# Editing a minibinder against the DNA polymerase III chi subunit

Target, the DNA polymerase III chi subunit: MTEVLFYHLQRQPLEAVLPTLVEKSLERGWRVAIESPERERLAALDDHLWTYREESFLPHGTEADPDASSQPVVLTTSPDNPNDASVRFLVDGATLSVEAARYDRIVVLFDGNDDEALAEARGQWRVAREQGFDVTYWQQDERGRWQKKA

Starting minibinder, 91 residues: NSSESKRELLIRIYQELLKMYQKDFLPIIKNEKDKEKIKELKKKYHKAAKQLLREASNEPGEDKEAMINKLKKKMEKFLKKLEKEIEKENQ

The site centred on a target loop carrying Phe57 and Pro59. Around it lay the target's Trp50, a turn at Gly29, and an acidic stretch containing Asp65 and Asp67. The binder approached with its first two helices, gathering Tyr14, Leu17, Leu18, Tyr21, Tyr45, His46 and Ala49 around target Phe57.

Nothing was measured in the laboratory: all structures and effects on binding are computed predictions. Each mutant made one edit to the binder and was compared with the best design so far.

## The Gly29 turn and the supporting helices

The first edit, I11N, replaced an isoleucine in helix 1 that rested against target Arg28 and Gly29. The mutant ranked higher and became the best design so far. Asn11 hydrogen-bonded to the backbone of target Gly29 and touched Arg31, while binder Arg7 gained a salt bridge to target Asp84. Glycine leaves its backbone accessible, so a small amide probably suited this turn better than a branched hydrocarbon did.

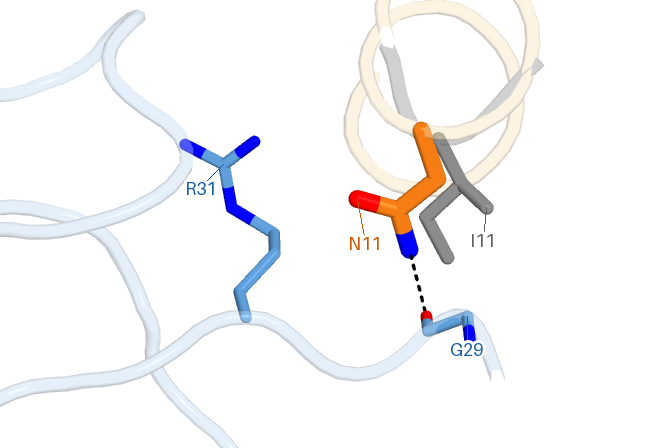
I11N beside target Gly29 and Arg31, with the old binder laid onto the new pose, the old side chain gray, the new one orange and target residues blue. Only one of the repeated predictions is pictured each time, with dashes for its possible hydrogen bonds; the text counts only contacts that most of the models share.

L10F enlarged a leucine that only grazed target Arg31, Ser69 and Ser70. This mutant ranked lower. The ring reached target Leu26, Gly29 and Pro72, but binder Arg7 lost its contacts with target Arg31 and Asp84. Making room for the ring may have shifted the helix, at a cost the added packing could not repay.

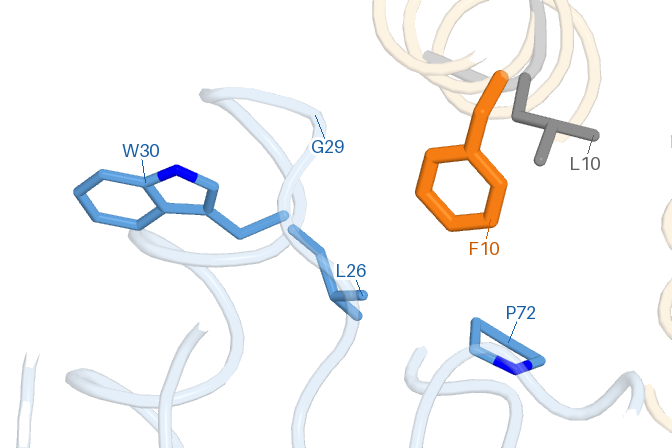
L10F in overlaid binders, with target Leu26, Gly29, Trp30 and Pro72.

In helix 3, N69K changed an asparagine with no lasting target contact. The ranking hardly moved, and the edit was dropped. Lysine did not engage the target either.

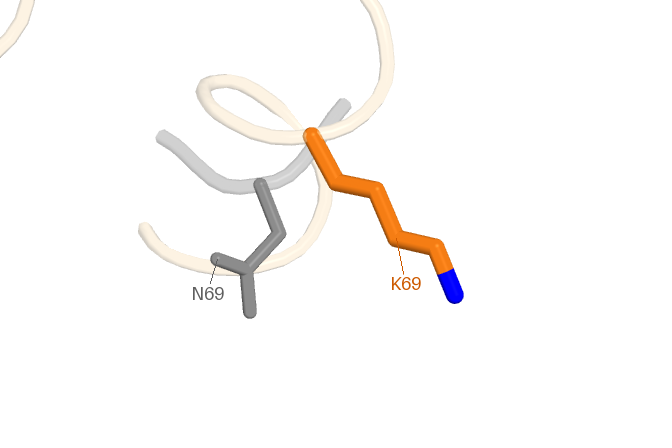
N69K, with no target residue close enough to draw.

L10P put proline in place of the leucine at the fringe of target Arg31, Ser69 and Ser70. It ranked lower, so Leu10 stayed. Proline only brushed target Gly29, and binder Arg7 traded its salt bridge with target Asp84 for one with Asp104. Proline lacks the backbone NH that helices use for hydrogen bonding, and it probably disturbed this end of helix 1.

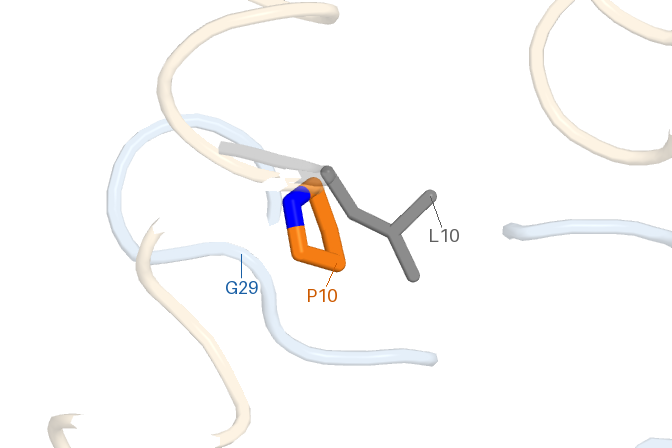
L10P in overlaid binders, with target Gly29.

## Phe57 and the acidic loops

L17N made a polar residue of a leucine lying against target Phe57. The result ranked lower and was discarded. Asn17 still touched the ring, but binder His46 and Ala49 lost contact with it. An amide is costly to bury without hydrogen-bond partners, and it likely made a poorer lining for this hydrophobic pocket.

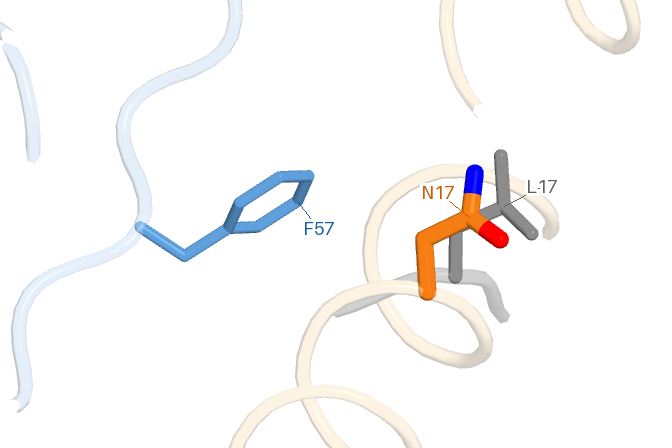
L17N beside target Phe57.

In helix 2, K50Q neutralised a lysine that formed a salt bridge with target Asp65 and leaned on Gln71. The mutant ranked below the best design so far. Glutamine hydrogen-bonded to the backbone of target His60, and its own backbone bonded to target Gln71, but the salt bridge was gone. Near this acidic stretch, charge apparently counted for more than the new bonds.

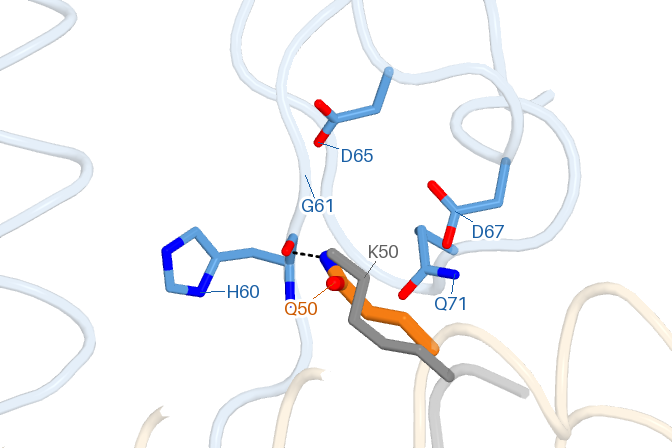
K50Q among target His60, Gly61, Asp65, Asp67 and Gln71.

S2M changed a serine in the binder's N-terminal loop that had no regular partner on the target. It ranked higher and was carried forward with I11N. Met2 lay against target Arg31 and Asp84, and its backbone hydrogen-bonded to that aspartate. Even charged residues offer carbon atoms to pack against, and the long, flexible methionine may have used them to anchor a loose end.

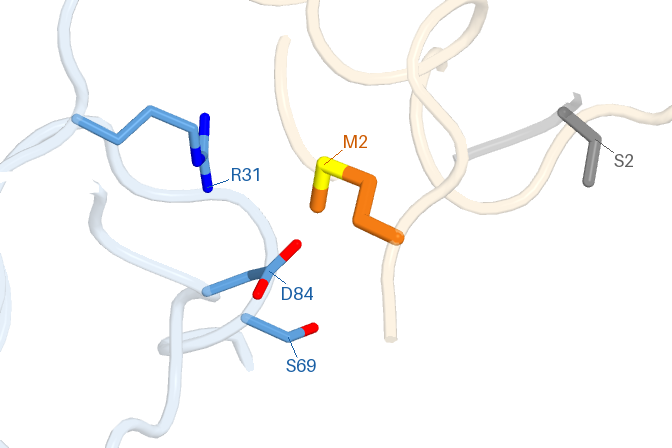
S2M in overlaid binders, with target Arg31, Ser69 and Asp84.

## Pro59 and the rim of the site

A48K added a charge in helix 2, where alanine made no sustained target contact. The mutant ranked about level and was not kept. Lysine also found no partner, which likely explains the indifference.

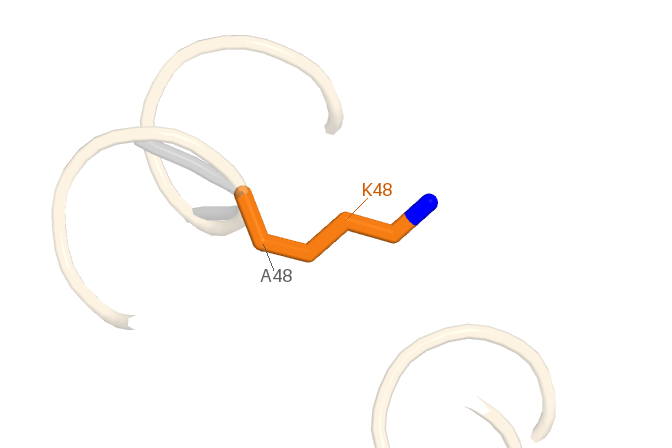
A48K, with no target residue within drawing range.

L53F put an aromatic ring where leucine had skimmed target Ser70, Gln71 and Pro72. The design ranked higher, and the edit joined I11N and S2M. Phe53 settled against target Pro59, Ser70 and Pro72. Proline rings pair well with aromatic faces, and the larger side chain seems to have filled space that leucine left open.

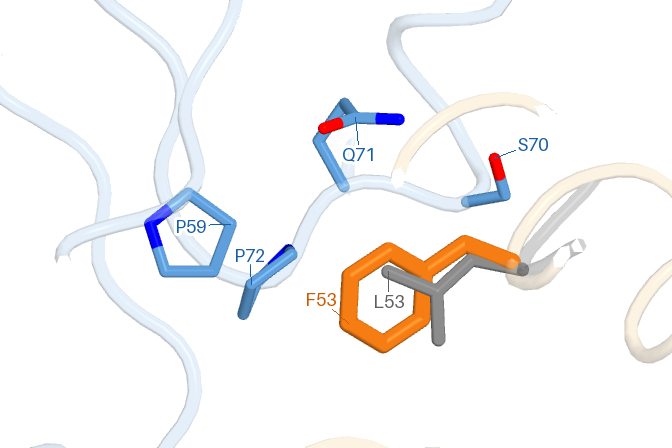
L53F with target Pro59, Ser70, Gln71 and Pro72.

Q15F introduced the same ring in helix 1, where glutamine lightly touched target Leu26 and Glu27. The ranking was essentially unchanged, so Gln15 remained. Phenylalanine did meet target Glu27 and Gly29, but covering this fairly polar edge perhaps offered little.

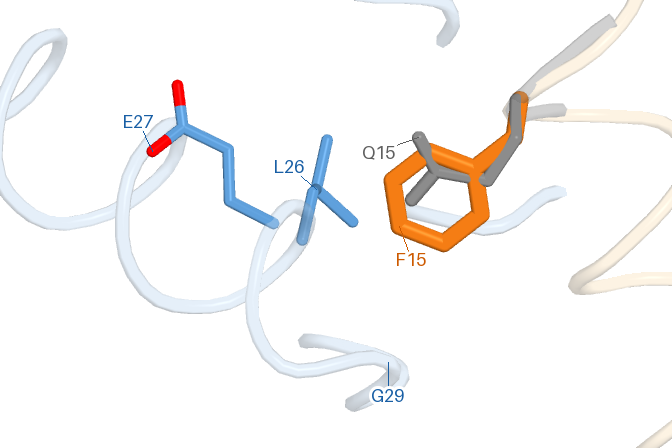
Q15F with target Leu26, Glu27 and Gly29.

K39R exchanged one positive residue for another at a contact with target Thr51. The two designs ranked about equally, and lysine was retained. Arginine made the same contact and gained no other.

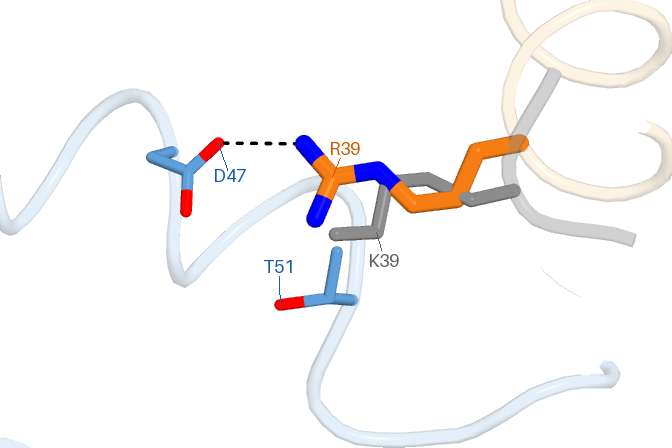
K39R near target Asp47 and Thr51.

## The pocket around Phe57

A49Y replaced a small alanine touching target Phe57 with tyrosine. This mutant ranked far lower. Tyr49 contacted target Phe57 and Pro59, while distant binder Met2 and Arg7 lost their hydrogen bonds to target Asp84. The pocket probably had no room for another ring, so the bulk altered how the whole binder sat.

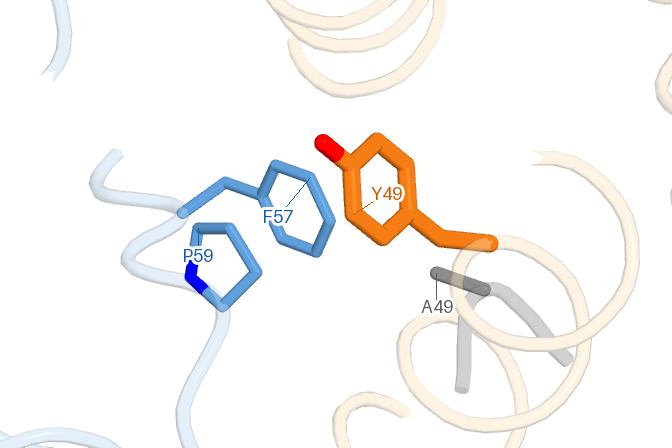
A49Y beside target Phe57 and Pro59.

Y21R changed a tyrosine that lay along target Glu55, Ser56 and Phe57 and hydrogen-bonded to the backbones of Glu54 and Ser56. It ranked far below the best design so far. The complex could not be modelled reliably, leaving arginine's contacts unknown. Tyrosine likely did two jobs, packing with its ring and bonding with its hydroxyl, that a flexible cation could not take over even beside two glutamates.

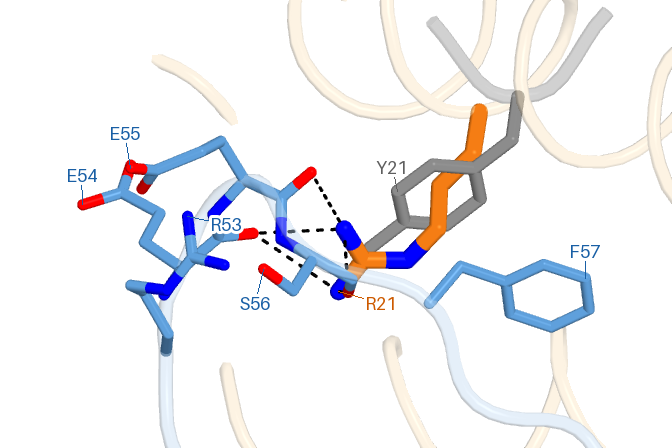
Y21R with the target loop from Arg53 to Phe57.

## The flanks near Arg31 and Trp50

L10F was tried again, now with Met2 and Phe53 in the binder and Leu10 just reaching target Arg31 and Ser70. This time it ranked far lower. The ring pressed against target Arg31, and binder Met2 came away from target Asp84. In both backgrounds, phenylalanine cost the binder a link to that aspartate, suggesting that bulk here displaced the N-terminal end.

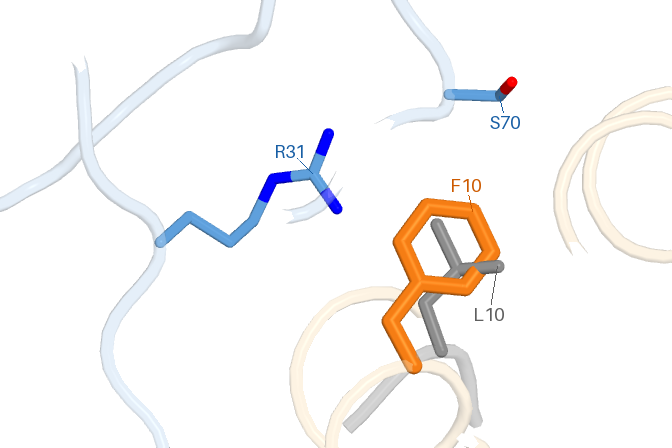
L10F with target Arg31 and Ser70.

K42Q replaced a lysine that hydrogen-bonded to the target backbone at Trp50, Arg53 and Glu54. The ranking held about steady, and the edit was left behind. Glutamine kept the bond to target Arg53 and touched Thr51, while binder His46 gained a bond to the backbone of target Leu58. Gains and losses may have cancelled.

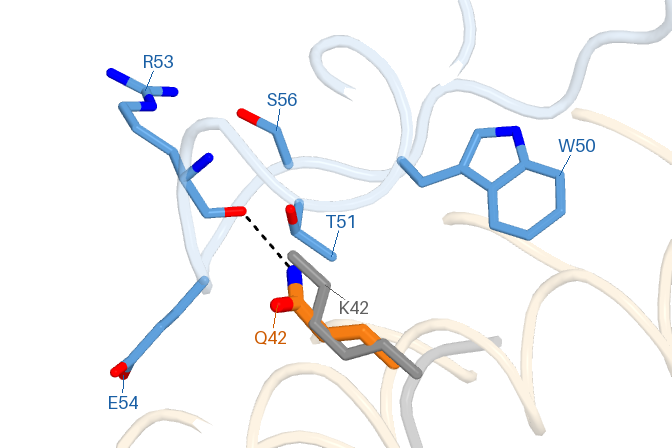
K42Q among target Trp50, Thr51, Arg53, Glu54 and Ser56.

H46Q altered a histidine nestled against target Trp50, Phe57 and Leu58. The mutant ranked much the same, so histidine stayed. Glutamine still touched both aromatic residues, suggesting that a polar side chain of similar reach could serve without a ring.

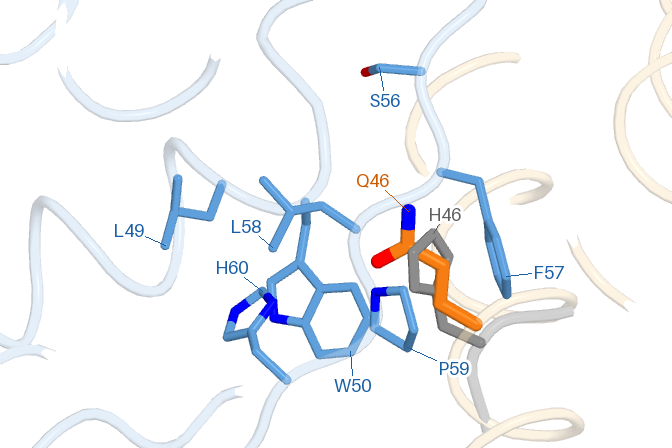
H46Q with nearby target residues, including Trp50, Phe57, Leu58 and His60.

## The contacts at Gly29 and Asp67

N11V substituted valine for the asparagine bonded to the backbone of target Gly29. The design ranked far lower. Valine touched target Glu27 and Gly29 but could not supply the hydrogen bond, and binder Met2 lost hold of target Asp84. Valine, like the original isoleucine, is nonpolar and branches close to the backbone. That both trailed asparagine supports the inference that its polar bond helped position helix 1.

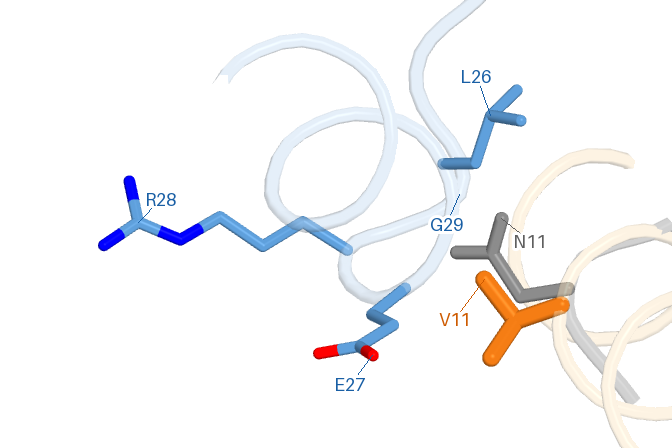
N11V in overlaid binders, with target Leu26, Glu27, Arg28 and Gly29.

R54K kept the positive charge of an arginine paired with target Asp67. It ranked lower and was set aside. Lysine still touched the aspartate but formed no salt bridge, and binder Arg7 lost its bond to the backbone of target Asp84. Arginine's longer reach and broad guanidinium group probably mattered as well as its charge.

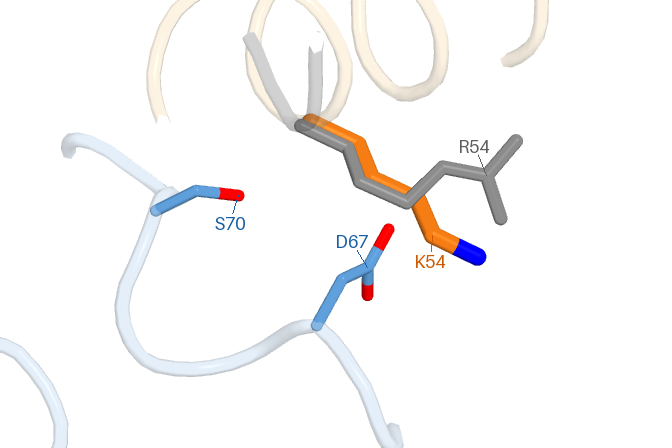
R54K beside target Asp67 and Ser70.

## The whole interface

The best design overall carried S2M, I11N and L53F. It ranked far higher than the start, and its interface was predicted with confidence.

Final sequence: NMSESKRELLNRIYQELLKMYQKDFLPIIKNEKDKEKIKELKKKYHKAAKQLFREASNEPGEDKEAMINKLKKKMEKFLKKLEKEIEKENQ

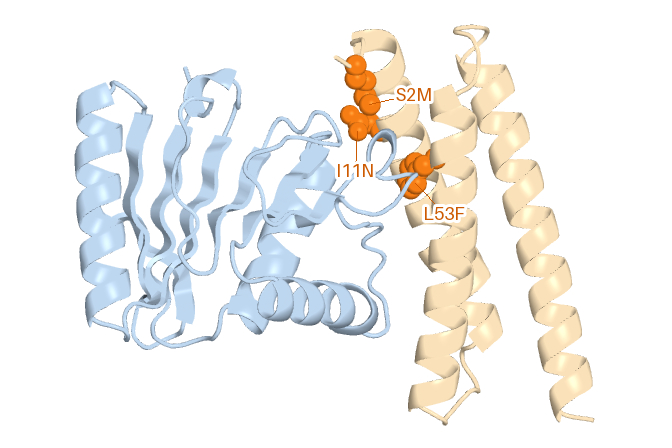
The final complex, with the target pale blue, the binder pale orange and the side chains changed by S2M, I11N and L53F as orange spheres.

The predictions favored a close-fitting, largely hydrophobic pocket for target Phe57, with binder Leu17 as lining, a small Ala49, and Tyr21 both packing and bonding to the loop. Binder Tyr14, Leu18 and Tyr45 also lined it, though they were never edited. Beside the pocket, an aromatic ring at binder position 53 suited target Pro59 and Pro72.

Around this core, they favored a small amide at binder position 11 for the target's Gly29 backbone, and methionine at position 2, which joined binder Arg7 at target Asp84. The target's Asp65 and Asp67 were best met by binder Lys50 and Arg54, respectively. Binder positions 15, 39, 42, 46, 48 and 69 tolerated the substitutions tried, without gain.

The binder changes predicted to weaken binding were large rings at positions 10 and 49, proline at 10, branched nonpolar residues at 11, a polar residue at 17, arginine at 21, and edits that gave up the salt bridges at 50 and 54.